Side-chain substitutions in a nanobody directed at TssJ

The target was the type VI secretion system lipoprotein TssJ from the Bacteroidota/Chlorobiota group, with the sequence: MKKNIHYILIFSFLIFFIEGCDEGISPEEEPLVAEAHGIEGTLYFTNWPPADSVIDLRLVAFLNYPPVDIISEVLQGRAKYTDKLPYGVDSINFTLILNPLPADTIRCIAVGQQFGNNIQEDWRLVGVYYTPGDSSFPGRVFIPPDSIVGGINIKVDYKKLPPQP

The starting binder was a nanobody (VHH) of 119 residues: QVQLVESGGGLVQAGGSLRLSCAASGSIFSDYFMGWYRQAPGKQRELVAAISDNGDTYYADSVKGRFTISRDNAKNTVYLQMNSLKPGDTAVYYCNLKTLGSGDGPQYWGQGTQVTVSS

Residues are numbered sequentially along each chain, not by an antibody scheme. Nothing was measured experimentally; all structures and binding effects are computational predictions.

The site comprised a helical stretch of the target (I71, S72, V74, L75, Q76), strand residues R58, K80 and Y81, and loops that included D69, D83 and I119 to E121. Binder residues F33, L47 and K98 surrounded target L75, while binder Y37 hydrogen-bonded to its backbone. The binder's CDR2 reached target D69, I119 and Q120, its framework K64 formed a salt bridge with target E121, and its CDR3 ran along target K80 to D83. Each mutant was made from, and compared with, the working design, meaning the best one found up to that point.

1. The mutant F29L/K98H seemed, in the prediction, to hurt binding. Binder F29, in CDR1, had made no steady contact with the target, whereas K98, in CDR3, had lain against target V74 and L75. Histidine lacks the long, flexible stem with which lysine can cover a nonpolar surface. The mutant could not be placed reliably on the target, however, and neither substitution could be singled out. The starting sequence remained the working design.

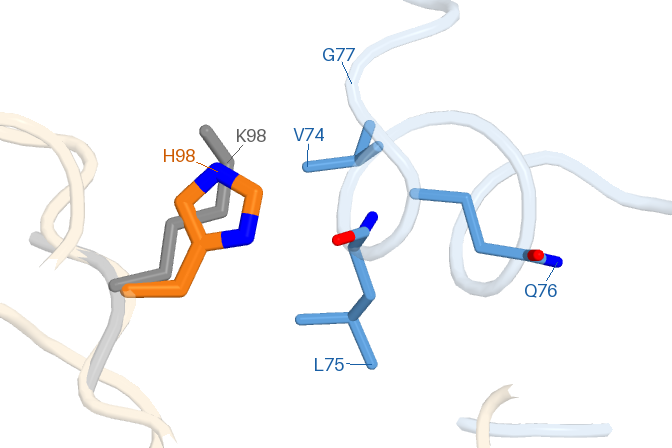
K98H, laid onto the earlier pose near target V74, L75 and Q76, with the old side chain in gray, the new one in orange and target residues in blue. Dashes in these pictures mark polar contacts in a single prediction; a bond that most other predictions lack is treated as absent in the text.

2. As a result of F29W/G103V, much predicted affinity was lost. Binder G103, in CDR3, had formed a backbone-to-backbone hydrogen bond with target Y81. A branched valine might have disturbed that pairing, or tryptophan at position 29 might have altered CDR1. With no dependable model of the complex, these possibilities could not be separated.

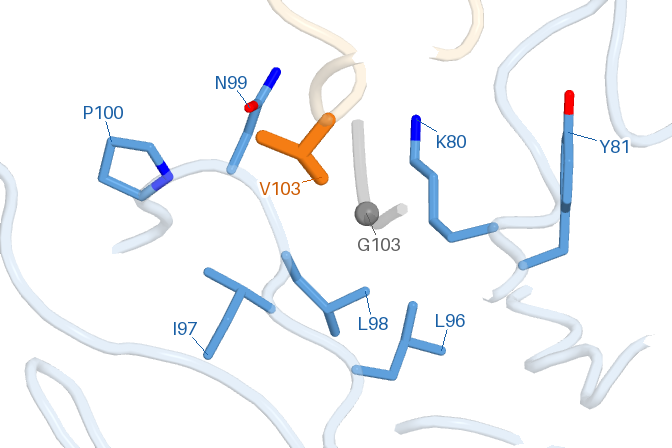
G103V, laid onto the earlier pose, with target K80, Y81 and L96 to P100.

3. G101P/D104N was predicted to disfavor complex formation strongly. Both positions lay in the binder's CDR3, where G101 had only grazed target Y81 and D83, and D104 had formed a salt bridge with target K80. Asparagine removes the charge needed for that bridge, and proline restricts a backbone that glycine leaves flexible. Either could explain why no convincing binding orientation emerged.

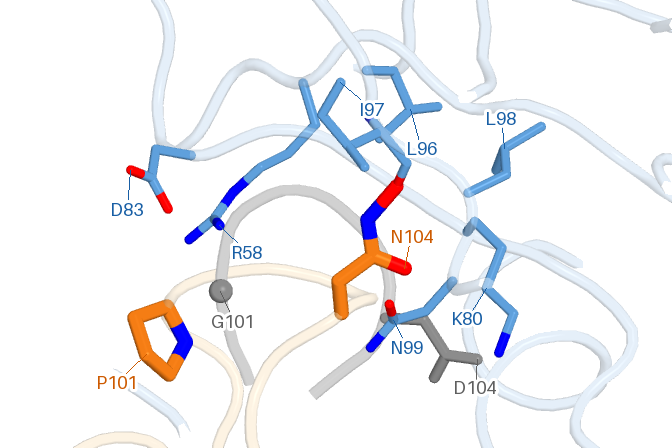
G101P/D104N with target R58, K80, D83 and L96 to N99.

4. The computed effect of Y58W/G101P on binding was strongly negative. Binder Y58, in CDR2, had hydrogen-bonded to target D69 and rested against I71, S72 and Q120. The mutant's position on the target was uncertain. Because it shared G101P with mutant 3, suspicion fell on the proline, and little could be concluded about tryptophan.

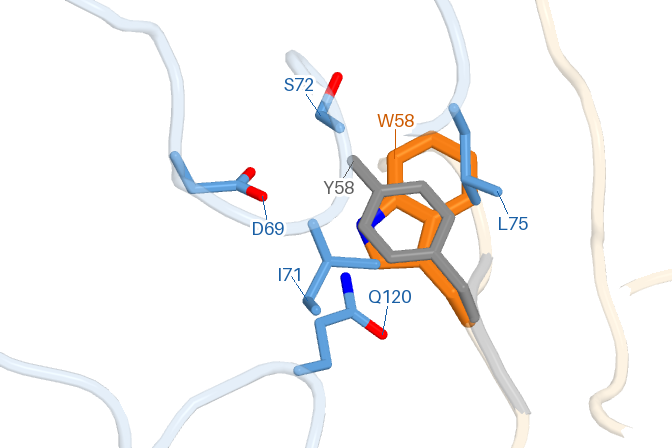
Y58W, laid onto the earlier pose, with target D69, I71, S72, L75 and Q120.

5. Y58F appeared in the model to weaken binding. The ring still met target I71, S72 and Q120 and now reached L75, but without its hydroxyl it could not hydrogen-bond to D69. The binder shifted, bringing its A50 against target L75 and breaking the backbone hydrogen bond from its Y59 to target Q120. In this setting, the added nonpolar contact apparently did not repay the lost polar ones.

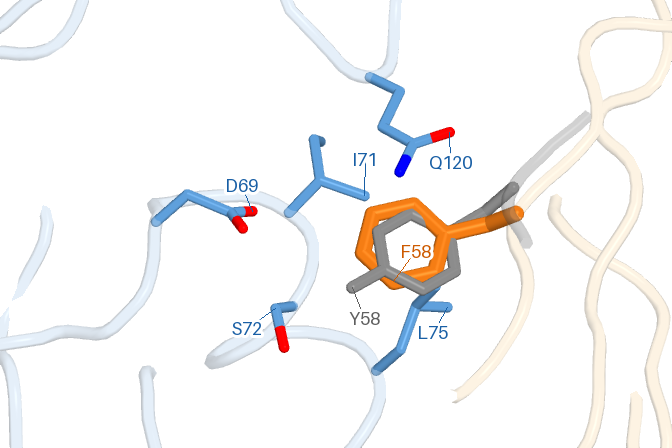
Y58F with target D69, I71, S72, L75 and Q120.

6. With Y59W, computed affinity fell. Binder Y59, in CDR2, had hydrogen-bonded through its backbone to target Q120, whereas W59 made no lasting contact. In the shifted complex, binder T57 took over the bond to Q120 and F33 gained target I71, but binder D104 no longer lay against target K80. The larger ring probably acted indirectly, by changing how the nanobody sat.

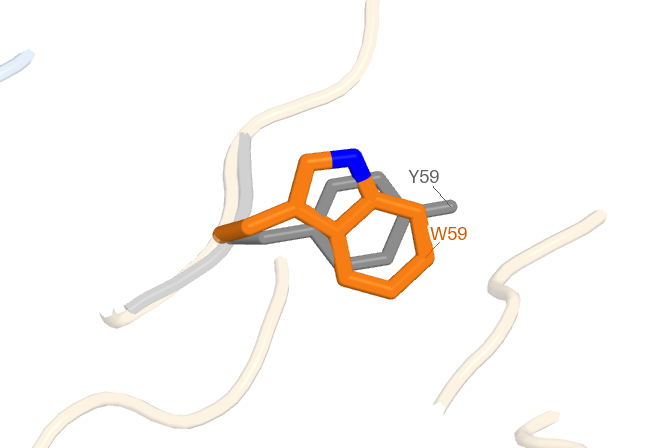
Y59W, with the old binder laid onto the new pose and no target residue near enough to be drawn.

7. F29L/G103A was expected to disfavor the complex strongly. Alanine added only a methyl group where the binder's backbone had paired with target Y81, yet no reliable complex was obtained. This did not establish a need for glycine, because every mutant so far altered at position 103 had also lost F29. That phenylalanine may have supported CDR1 from within.

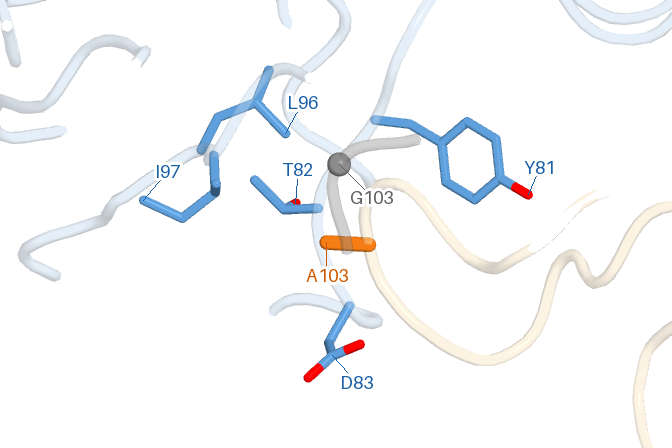
G103A with target Y81, T82, D83, L96 and I97.

8. The predicted effect of D56R/D104H was a large loss of binding. Binder D56, in CDR2, had rested against target I119, and D104 had paired with target K80. The substitutions removed both carboxylates and introduced a long, positive side chain in CDR2. Loss of the salt bridge was a plausible cause, as in mutant 3, but it was again not isolated, and the binding orientation was unresolved.

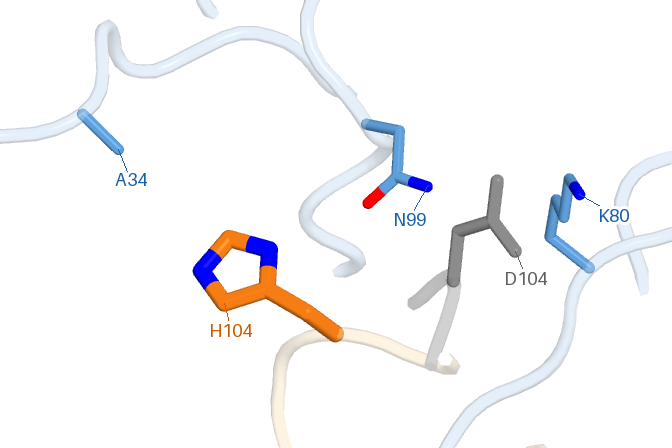
D104H, laid onto the earlier pose, with target A34, K80 and N99.

9. Y58L/L100M seemed, by computation, to help binding. Binder L58 kept contact with target S72 and Q120 but gave up I71 and the hydrogen bond to D69. In CDR3, M100 lay against target Y81 as leucine had, and added a backbone hydrogen bond to target R58. The binder shifted, and its F33 reached target I71. Flexible, unbranched methionine may have let the loop settle better, although neither substitution was tested alone. The D69 bond was evidently not indispensable, and this mutant became the working design.

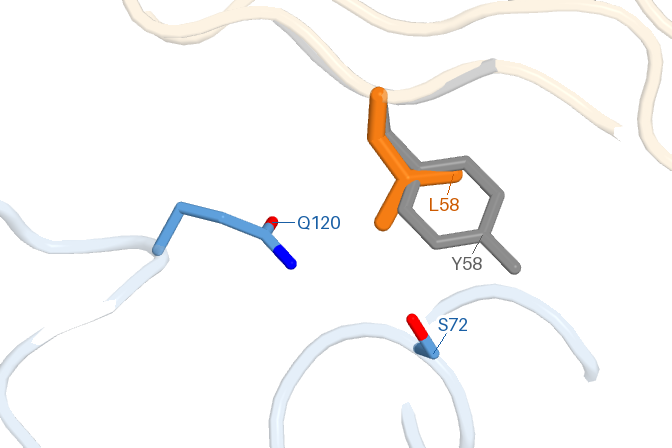
Y58L with target S72 and Q120, the old binder laid onto the new pose.

10. As a result of D56S/G101P, predicted affinity dropped sharply. In the working design, binder D56 only brushed target N118 to Q120, while the backbone of G101 hydrogen-bonded to target R58. The mutant had no well-defined placement. All mutants containing G101P had now fared badly with different partners, which suggested that this part of CDR3 could not accommodate proline.

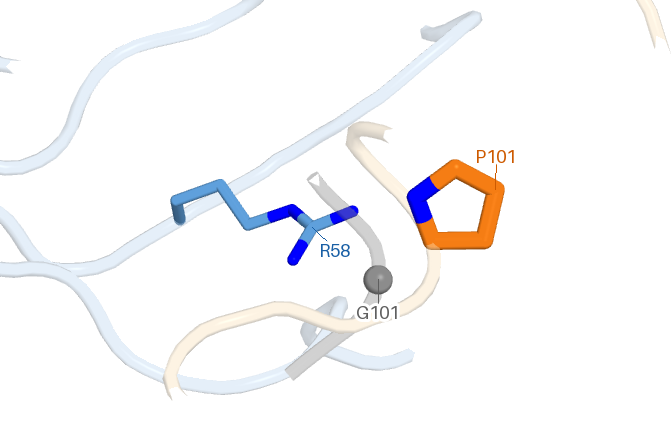
G101P with target R58.

11. S52N was predicted to favor complex formation. Serine and asparagine at this CDR2 position both made only glancing contact with target I119, so local contacts did not explain the gain. The binder moved, and its S102 came to rest against target T82, suggesting an indirect effect. S52N was carried into the working design.

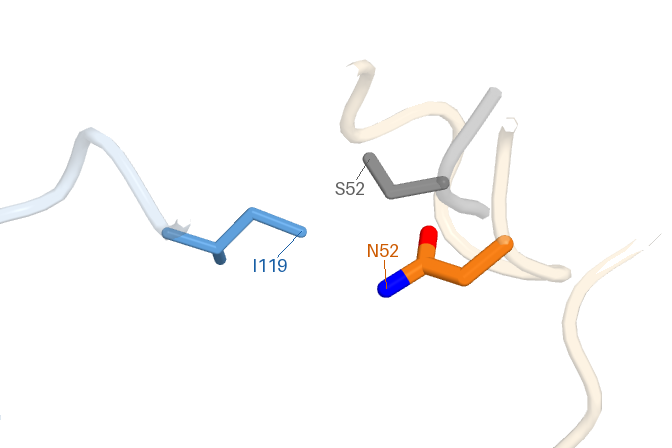
S52N with target I119.

12. The modelled effect of N52S/T57I on binding was negative. The restored binder S52 had no steady target contact, and I57, also in CDR2, merely skimmed target I119 and Q120, as threonine had. Undoing the preceding gain could have accounted for the result, so the isoleucine could not be judged separately.

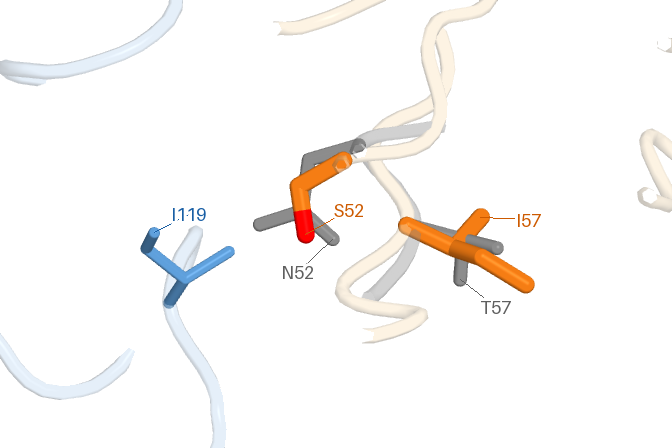
N52S/T57I with target I119.

13. T57D/M100F appeared in the prediction to hurt binding badly. Binder D57 lost threonine's faint contact with target I119 and Q120. F100 left target Y81 for I71, V74 and L75, and its backbone hydrogen-bonded to target R58. As the binder shifted, its L47 lost contact with target S72 and a backbone hydrogen bond to Q76, and its D56 left target I119. The rigid ring may have won its contacts at the expense of the wider interface, although the new charge at position 57 could also have contributed.

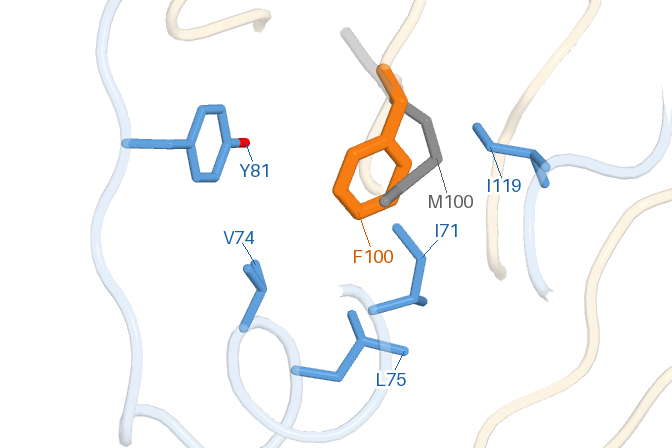
M100F with target I71, V74, L75, Y81 and I119, the old binder laid onto the new pose.

14. With L58W/G103D, computed affinity was gained. Binder W58 restored the hydrogen bond to target D69 and covered I71, S72 and Q120, though it gave up leucine's contact with L75. Like tyrosine, tryptophan combines a broad ring with a hydrogen-bond donor. Binder D103 exchanged the backbone pairing with target Y81 for a backbone hydrogen bond to K80, a positive residue that should suit a nearby carboxylate. Binder M100 also gained target V74, while L47 lost its bond to target Q76. Credit could not be divided, and both substitutions entered the working design.

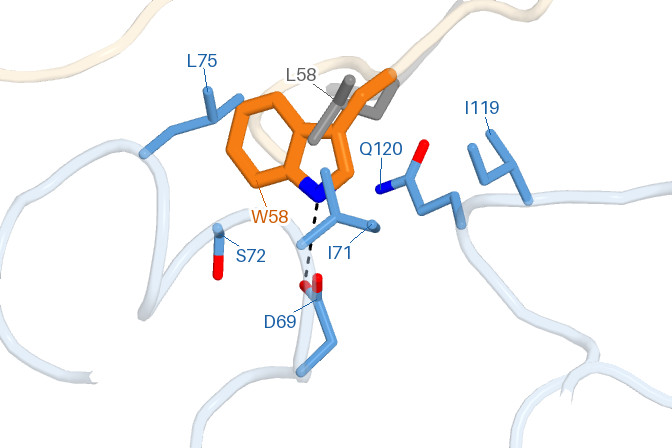
L58W with target D69, I71, S72, L75, I119 and Q120.

15. D56S/W58L was predicted to disfavor the complex strongly. Binder S56 kept only a light touch where aspartate had rested against target I119. L58 met target L75 and Q120 but lost D69, I71 and S72. The binder shifted, and its CDR3 gained backbone hydrogen bonds to target R58 and Y81. However, the Y59 bond to target Q120, the K64 salt bridge to target E121 and the M100 contact with target L75 all disappeared. Since leucine had been acceptable in mutant 9, the loss probably depended on D56S or on the altered background as well.

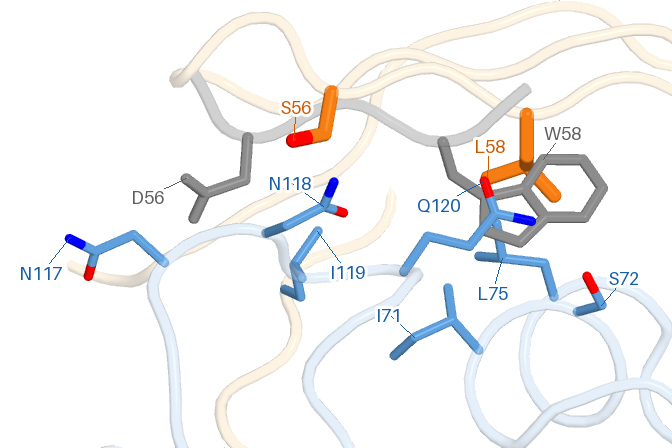
D56S/W58L with target I71, S72, L75 and N117 to Q120.

16. The computed effect of A50M was strongly negative. Binder A50, in CDR2, had scarcely reached target L75, whereas methionine pressed against it. No contact was lost to explain the result. One possibility is that the longer side chain crowded a space already bordered by other binder residues.

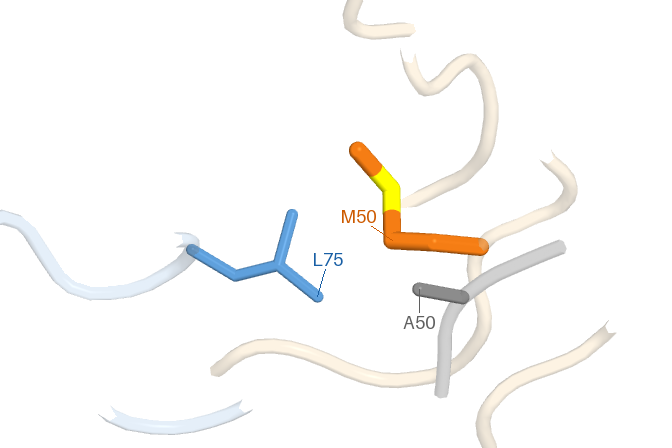
A50M with target L75.

17. Y59I/K98L seemed, in the model, to damage binding severely. Binder Y59 had supplied the backbone bond to target Q120, and K98 had lain against target L75. Although leucine might seem a natural partner for L75, the mutant could not be positioned with confidence. Both positions had also been changed in earlier unfavorable mutants, and either substitution could have been responsible.

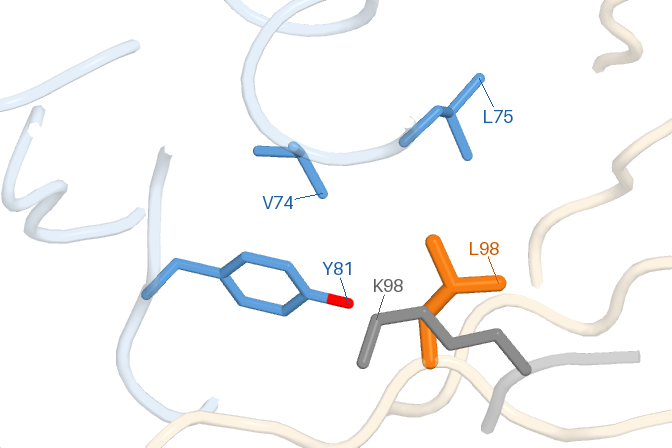
K98L with target V74, L75 and Y81.

18. As a result of F33I/D103G, much of the expected affinity was lost. In CDR1, binder I33 retained target L75 but no longer reached I71. G103 returned from target K80 to the backbone pairing with Y81. Binder M100 gained a backbone bond to target R58 but lost V74 and L75, and binder K98 also left L75. Thinner coverage of the helix was a likely cause, though the reversion at position 103 may have shared in it. The working design was unchanged.

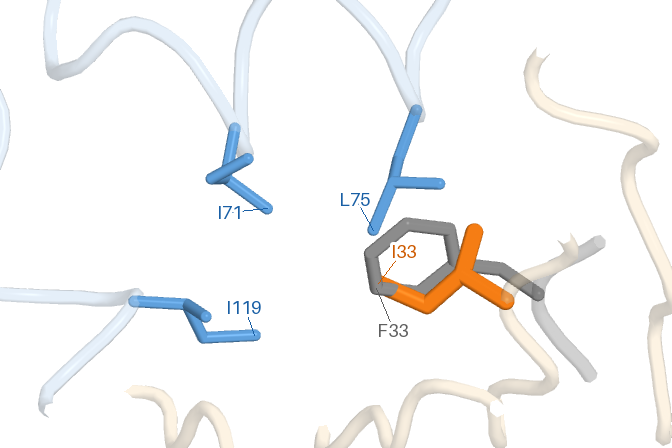
F33I with target I71, L75 and I119.

The best design overall was mutant 14, which differed from the start by S52N/Y58W/L100M/G103D. It was predicted to bind far better, and its interface was modelled with confidence. Its sequence was: QVQLVESGGGLVQAGGSLRLSCAASGSIFSDYFMGWYRQAPGKQRELVAAINDNGDTWYADSVKGRFTISRDNAKNTVYLQMNSLKPGDTAVYYCNLKTMGSDDGPQYWGQGTQVTVSS

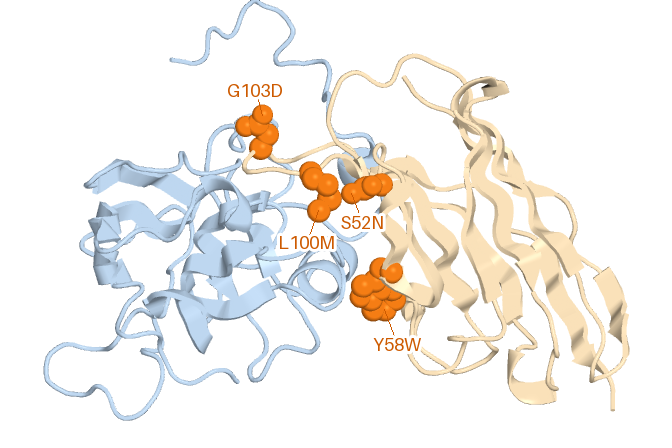
The whole final complex, with the target in pale blue, the binder in pale orange and the side chains that differ from the start as orange spheres.

The predictions favored a binder that covered the target's nonpolar I71, V74 and L75 without crowding them. Binder F33, L47, K98 and a flexible M100 provided that cover, with M100 also reaching target Y81 and Y37 bonding to the backbone of target L75. Position 50 was better left small. At binder position 58, the best model had an aromatic side chain able to donate a hydrogen bond to target D69, although leucine served in one background.

Around this center, the predictions favored keeping binder D56 against target I119, Y59 bonded to target Q120 and K64 paired with target E121, with asparagine at position 52. In CDR3, binder S102 and D103 supplied hydrogen bonds to the target's K80 to D83 segment. The models argued against methionine at position 50, phenylalanine at 58 and tryptophan at 59. On evidence from paired substitutions only, they also disfavored proline at 101, phenylalanine at 100, and replacement of F29, F33, K98 or D104.